# A nanobody against a bacterial YcfA family protein

A tyrosine projects from a helix of the target, a bacterial YcfA family protein, offering its broad ring to a binder. Alanine and leucine side chains continue that helical face, and a strand nearby presents backbone groups for hydrogen bonding.

Target sequence: MSKWTATKAKYVLAALLQIGWNIKRQSGSHRILSRSNWPDYVFAFHDNEEIGPRMLARIAKHTGLRPEDL

Starting nanobody: QVQLVESGGGSVQAGGSLRLSCAASGYTSGINQIAWFRQAPGKGDERVAVIKRADGSTNYADSVKGRFTISQDNAKNTVYLQMNSLKPEDTALYYCASLVRIGRRLFELNWGQGTQVTVSS

The predicted pose of the binder on its target:
Amino acid sequence: MSKWTATKAKYVLAALLQIGWNIKRQSGSHRILSRSNWPDYVFAFHDNEEIGPRMLARIAKHTGLRPEDL
Amino acid sequence: QVQLVESGGGSVQAGGSLRLSCAASGYTSGINQIAWFRQAPGKGDERVAVIKRADGSTNYADSVKGRFTISQDNAKNTVYLQMNSLKPEDTALYYCASLVRIGRRLFELNWGQGTQVTVSS
């Protein structure tokens, strides 16, 4: 059973902010996110873009996002 | 629904000060944090400062540390940005954003329209 359900990028971004990421800079659809003790992460999705389970799992690997955060 | 209205922008000479306000209305009980961003001509947007509503903790961009202070007045649902020792490089449209809880685990970003700050040398 998949842990991840396709989710609009705007909600994924908001979840990342809630768990401790910050938008450091943004331009167009590209946002550079930062968090203490994590490398910066480039979040490059348009707000209404659906992000599917495989991409969510990849985002999770780089950011610490969990399925229960969505 | 949270609406954010910025005010306090204007023109000032280098070395001067301004205080910006970000007034929130609507579903303000769901606000988790408020941040200030700025958009300078020809540059991407920069997050300037953030304040978390629950514990009042703050974070600043390196470019403004020691010069800018973010604070909140929860009774007025307003967040302030005190900007001191202003430089021409601080010239930008300043706007705020709120992270708002809209469900058990669901959050949404809301954006204001901004207030212009112009710093002349």

All structures and binding outcomes here are computer predictions, not measurements. Numbering runs sequentially along each chain, not by an antibody scheme, and residues belong to the nanobody unless labelled as the target's.

Initially, the framework holds the strand. Asp45 and Arg47 pair backbone to backbone with target Gln26 and Lys24, respectively, Tyr95 hydrogen-bonds to target Gln26, and Phe37 rests on target Ile23. In CDR3, Leu99, Leu106, Phe107 and Leu109 cover the helix, while Arg105 reaches target Glu68. Each step is made on, and compared with, the working design, the best so far.

## Step 1: Lysine in place of Asn32, arginine in place of Leu106

Together, these mutations are predicted to improve binding greatly. In CDR1, Lys32 grazes target Gln18, where asparagine had no steady partner, and Arg106 lies against target Tyr11 as leucine did. A cation beside an aromatic ring could be favorable, but the contacts change little and neither mutation can be credited alone. Both are carried forward.

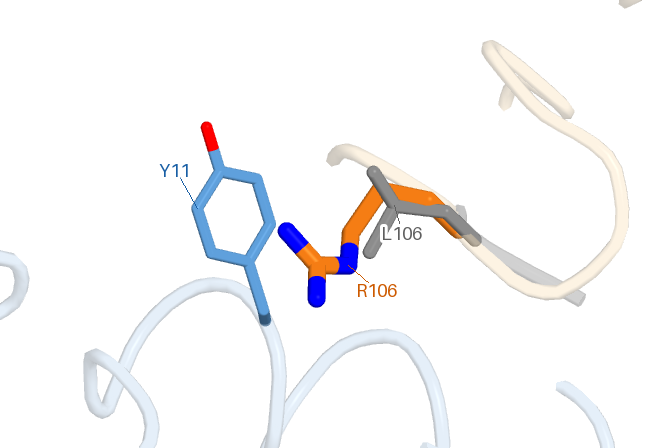
Arginine (orange) in place of Leu106 (gray), with target Tyr11 (blue). Dashes in these pictures mark polar contacts in a single prediction; some don't hold up in repeat predictions, and the text doesn't count them.

## Step 2: Lysine in place of Gln33, isoleucine in place of Leu109

The calculation favors this pair. Gln33 only brushed target Asn22, whereas Lys33 hydrogen-bonds to it and to the backbone of target Leu17 and Trp21, also packing against that leucine. An ammonium group suits the carbonyls exposed at a helix end.

Ile109 keeps target Leu13 and Leu17 and adds target Ala14, while Arg47 gains packing and a hydrogen bond to the backbone of target Ile23. Either mutation may contribute, and both join the working design.

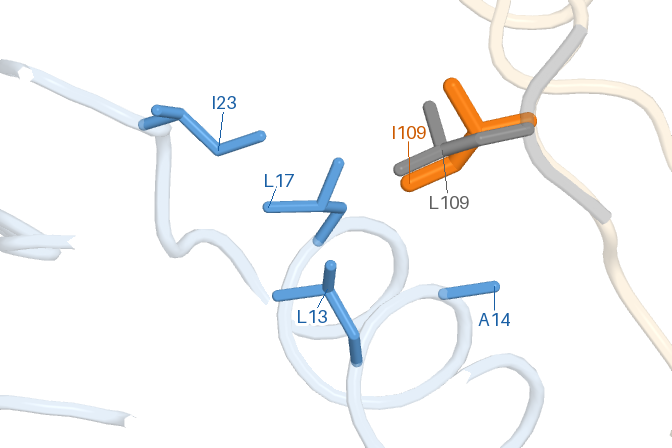
Isoleucine in place of Leu109, with target Leu13, Ala14, Leu17 and Ile23.

## Step 3: Lysine in place of Arg105, glycine in place of Arg106

Predicted binding is reduced when both arginines go. Arg105 packed against target Glu68, but lysine merely skims target Glu68, Asp69 and Leu70. Glycine has no side chain to lay on target Tyr11 and may also loosen the loop. The arginines stay.

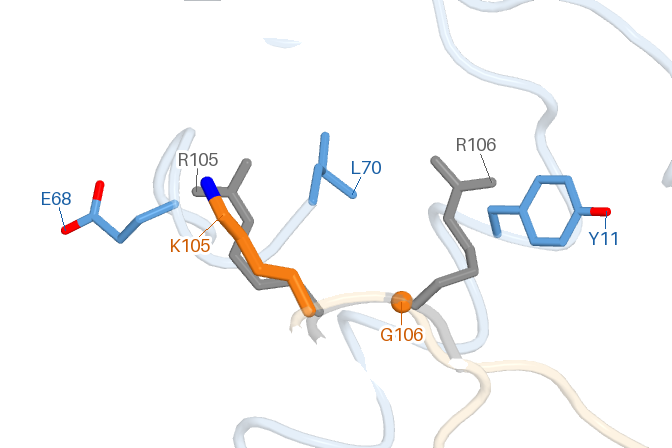
Lysine in place of Arg105 and glycine in place of Arg106, with target Tyr11, Glu68 and Leu70.

## Step 4: Lysine in place of Arg106, tyrosine in place of Phe107

These conservative mutations leave predicted binding essentially unchanged. Lys106 still meets target Tyr11, and Tyr107 covers target Ala14 and Gln18 as phenylalanine did. A long cation followed by an aromatic ring seems to serve in either form. The working design is retained.

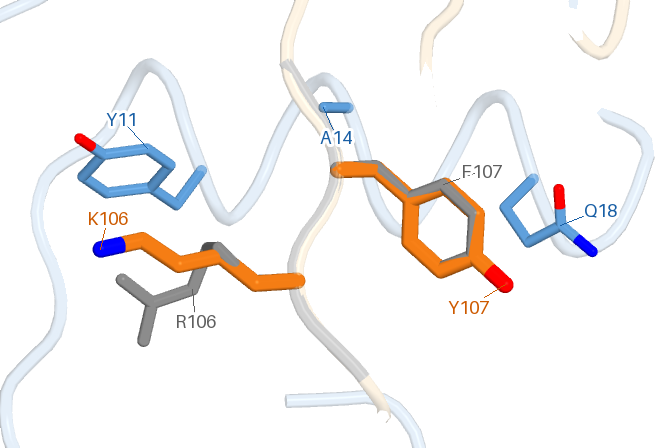
Lysine in place of Arg106 and tyrosine in place of Phe107, with target Tyr11, Ala14 and Gln18.

## Step 5: Tyrosine in place of Arg106

The tyrosine variant is predicted to bind worse and is dropped. Two rings might in principle stack, but Tyr106 loses arginine's contact with target Tyr11 and finds no other steady partner. New packing between Glu46 and target Arg25 apparently does not compensate.

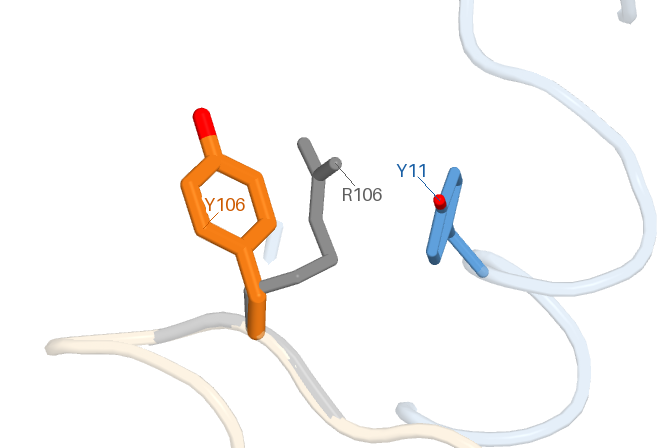
Tyrosine in place of Arg106, with target Tyr11.

## Step 6: Leucine in place of Phe107

Leucine here is strongly disfavored by the calculation. It still contacts target Ala14 and Gln18, and Arg106 even gains a hydrogen bond to target Tyr11, so the contacts do not explain the loss. Since tyrosine is tolerated in step 4, a flat ring probably covers this stretch of helix better than a smaller, branched side chain. Phe107 stays.

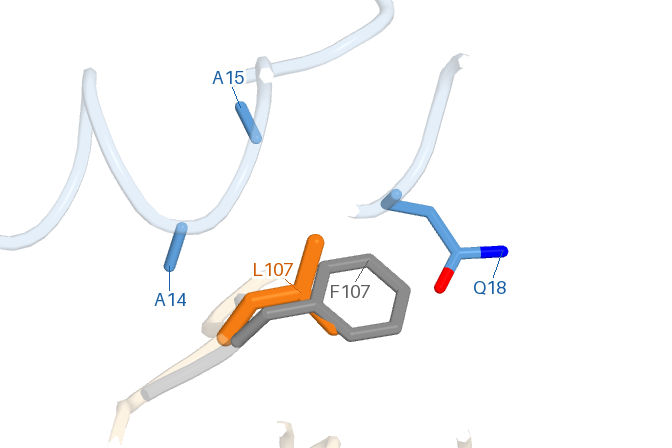
Leucine in place of Phe107, with target Ala14, Ala15 and Gln18.

## Step 7: Proline in place of Leu99, leucine in place of Ile109

This combination is predicted to destabilize the complex severely and is discarded. The nanobody can no longer be placed reliably, so its new contacts are unknown. Leu99 had covered target Ala14, Leu17 and Gln18, overlapping the patch under Ile109. Proline, which shortens the side chain and constrains the backbone, is the likelier culprit, because the starting design accommodates Leu109.

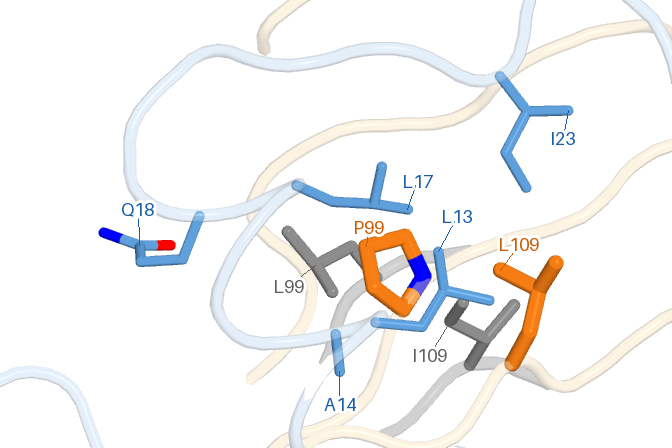
Proline in place of Leu99 and leucine in place of Ile109, overlaid on the earlier pose with target Leu13, Ala14, Leu17, Gln18 and Ile23.

## Step 8: Valine in place of Glu108

With valine, predicted binding is improved. Glutamate made only glancing contact with target Ala14, whereas Val108 joins Arg106 against target Tyr11. A compact nonpolar group plausibly suits the ring better than a carboxylate does. Val108 enters the working design.

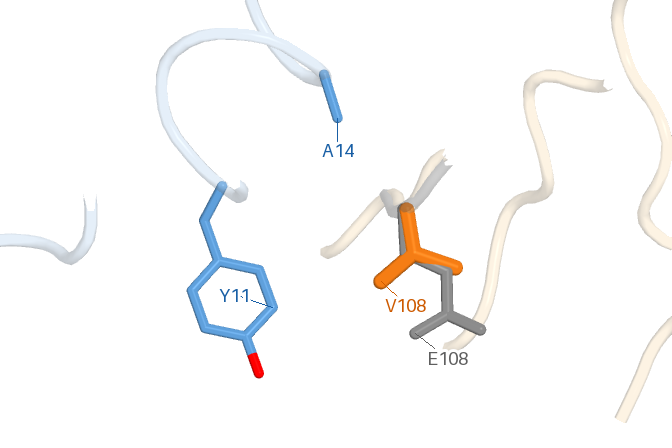
Valine in place of Glu108, with target Tyr11 and Ala14.

## Step 9: Proline in place of Ser29, glutamate in place of Val108

The two mutations are predicted to impair binding, and neither is kept. Position 29 in CDR1 has no steady target contact as serine or proline. Glutamate trades valine's packing on target Tyr11 for a light touch on target Ala14, which may explain the decline, although proline could also act through loop shape.

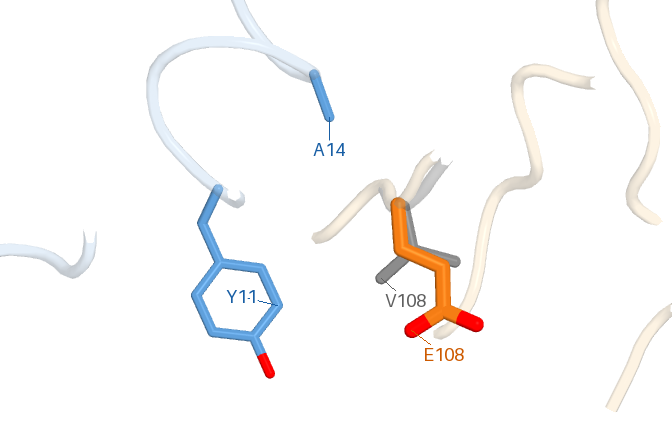
Glutamate in place of Val108, with target Tyr11 and Ala14.

## Step 10: Glutamate in place of Lys52

Predicted binding is about the same after this charge reversal in CDR2. Neither side chain steadily engages the target, which fits the indifference. The working design keeps Lys52.

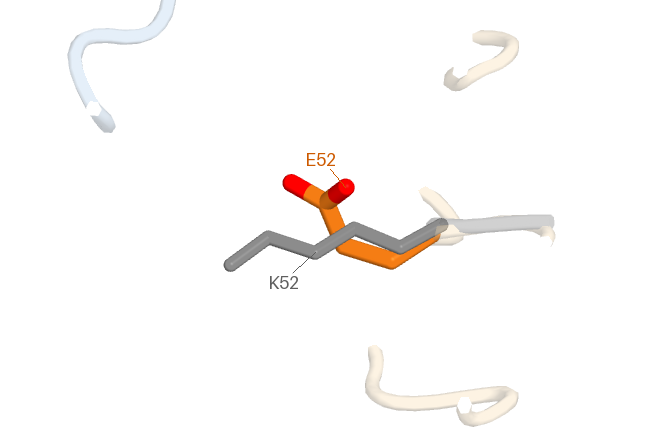
Glutamate in place of Lys52, with no target residue near enough to draw.

## Step 11: Arginine in place of Lys32, methionine in place of Ile109

The calculation disfavors this pair, and it is set aside. Arg32 grazes target Gln18 just as lysine did. Methionine, however, retains only target Leu17, giving up target Leu13 and Ala14, and Lys33 stops packing on target Leu17. These losses suggest that branched isoleucine fits the helix better than flexible methionine, though the mutation is not tested alone.

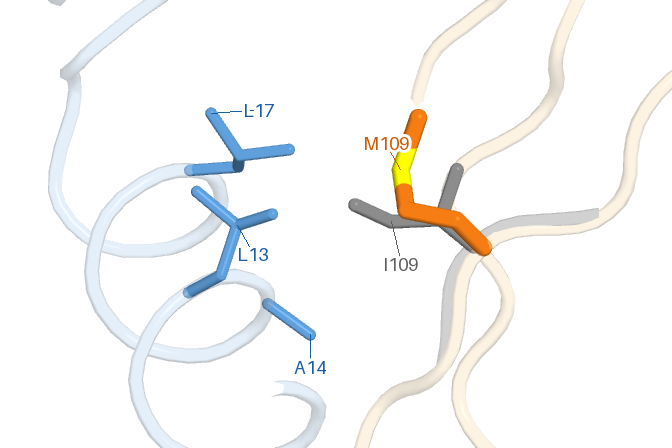
Methionine in place of Ile109, with target Leu13, Ala14 and Leu17.

## Step 12: Glutamate in place of both Lys52 and Val108

With two glutamates, predicted binding is roughly unchanged. Position 52 remains without a steady partner, while Glu108 again leaves target Tyr11 and only brushes target Ala14. The contacts do not explain why this carries no clear cost here, so valine's advantage may depend on context. The working design stands.

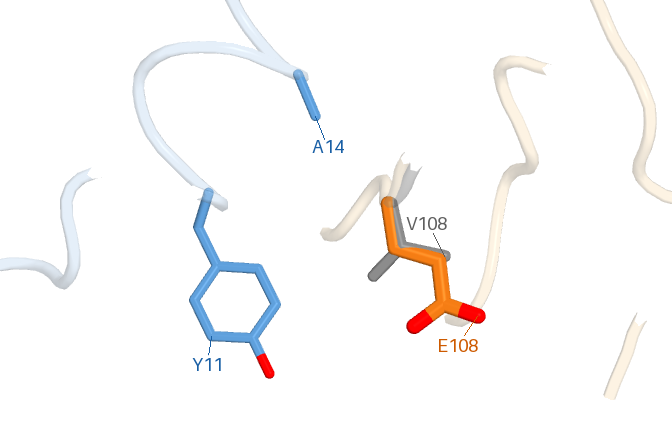
Glutamate in place of Val108, with target Tyr11 and Ala14.

## Step 13: Alanine in place of Leu99, leucine in place of Phe107

Shrinking both side chains sharply reduces predicted binding, and no dependable arrangement of the complex emerges. Leu99 and Phe107 shared target Ala14 and Gln18, so the pair probably strips cover from one patch. Leu107 is already very costly alone, leaving alanine's share uncertain. Neither is adopted.

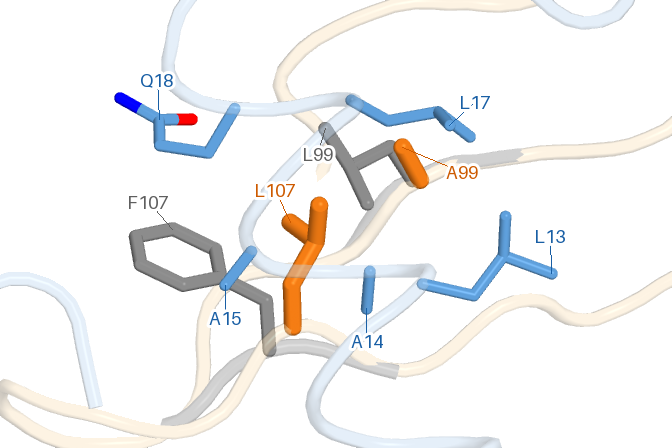
Alanine in place of Leu99 and leucine in place of Phe107, overlaid on the earlier pose with target Leu13, Ala14, Ala15, Leu17 and Gln18.

## Step 14: Tryptophan in place of Lys33, leucine in place of Arg106

This variant is predicted to bind far worse, and its placement is too uncertain to assign contacts. A bulky indole is unlikely to reproduce lysine's hydrogen bonds to target Leu17, Trp21 and Asn22, while leucine removes the charge beside target Tyr11. Either could matter, and both are rejected.

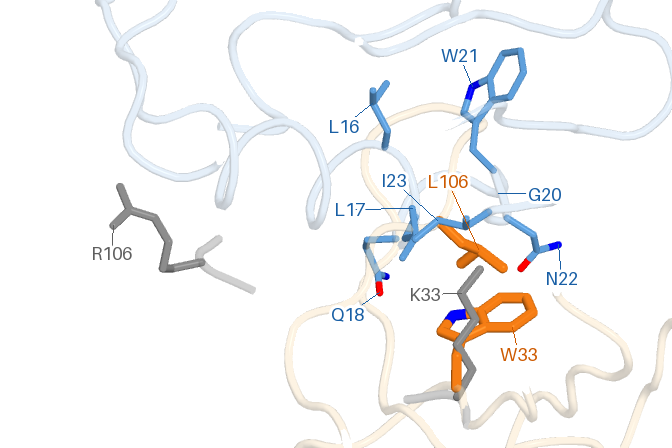
Tryptophan in place of Lys33 and leucine in place of Arg106, overlaid on the earlier pose with target residues including Leu17, Trp21 and Asn22.

## Step 15: Histidine in place of Arg106

Histidine is predicted to destabilize the complex greatly. The contact with target Tyr11 disappears, and the damage spreads: Lys33 no longer packs on target Leu17, and the hydrogen bonds from Arg47 to target Ile23 and from Tyr95 to target Gln26 are lost. Shorter and mostly neutral, histidine may let the whole nanobody shift. Arg106 remains.

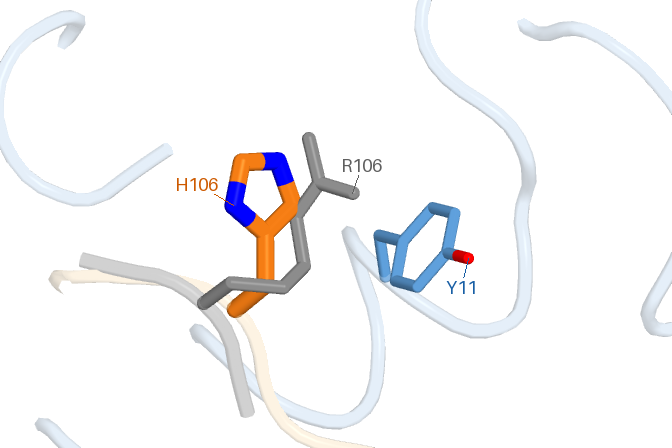
Histidine in place of Arg106, with target Tyr11.

## Step 16: Arginine in place of Lys33, glutamate in place of Val108

Predicted binding falls with this pair, which is not kept. Arg33 preserves lysine's contacts with target Leu17, Trp21 and Asn22, while Glu108 gives up target Tyr11 for a marginal contact with target Ala14. That is the visible loss, but step 12 tolerates it, so the bulkier arginine may also carry a cost.

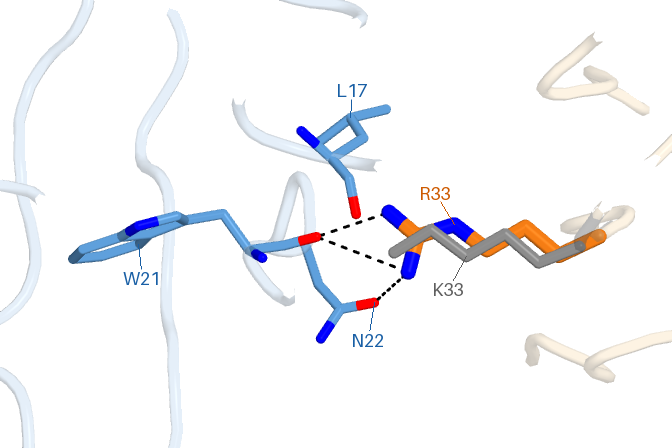
Arginine in place of Lys33, with target Leu17, Trp21 and Asn22.

## Step 17: Glycine in place of Arg105, tyrosine in place of Arg106

These mutations are predicted to impair binding severely. Arg105 packed on target Glu68 and hydrogen-bonded to its backbone, whereas glycine scarcely reaches target Asp69 and Leu70. Tyr106 again misses target Tyr11. The drop exceeds that for tyrosine alone, suggesting that Arg105 contributes, although step 5 uses an earlier working design. Both arginines are retained.

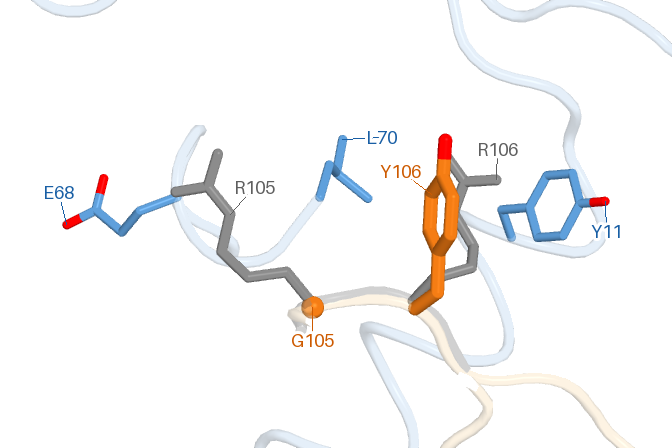
Glycine in place of Arg105 and tyrosine in place of Arg106, with target Tyr11, Glu68 and Leu70.

## Step 18: Proline in place of Val50

The calculation strongly disfavors proline at this CDR2 position. Both residues only brush target Asn22, but nearby Arg47 now packs against that asparagine and loses its hydrogen bond to the backbone of target Ile23. Proline lacks an amide hydrogen and may distort the nanobody strand that positions Arg47. Val50 stays.

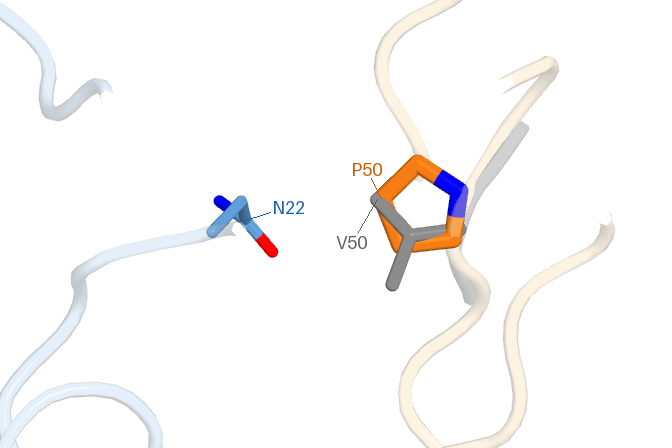
Proline in place of Val50, with target Asn22.

## The final design

The best design comes from step 8 and carries Lys32, Lys33, Arg106, Val108 and Ile109. It is predicted to bind far better than the starting nanobody, with a confidently modelled interface.

Final sequence: QVQLVESGGGSVQAGGSLRLSCAASGYTSGIKKIAWFRQAPGKGDERVAVIKRADGSTNYADSVKGRFTISQDNAKNTVYLQMNSLKPEDTALYYCASLVRIGRRRFVINWGQGTQVTVSS

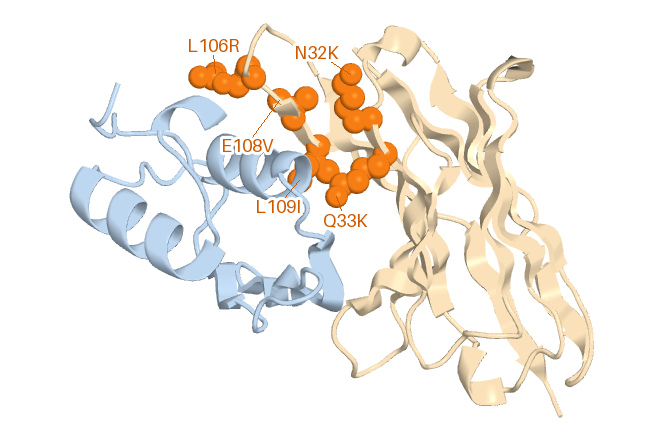
The final complex, with the target pale blue, the nanobody pale orange and side chains that differ from the start as orange spheres.

## What this target wants from a binder

The predictions favor close hydrophobic cover over target Leu13, Ala14, Leu17 and Gln18, supplied by leucine at 99, an aromatic ring at 107 and isoleucine at 109. Beside target Tyr11, they favor a long cation at 106 and, less consistently, valine at 108. Lysine at 33 provides hydrogen bonds at the helix end, and arginine at 105 holds target Glu68. The preferences at 33, 99, 105 and 109 rest on paired mutations.

Along the target strand, framework residues Phe37, Asp45, Arg47, Tyr95 and Trp111 supply backbone pairing, hydrogen bonds and packing, though none is varied here. The calculations argue against leucine at 107, tyrosine or histidine at 106, and proline at 50. They also disfavor combinations that shrink Leu99, replace Arg105, or put tryptophan at 33 or methionine at 109.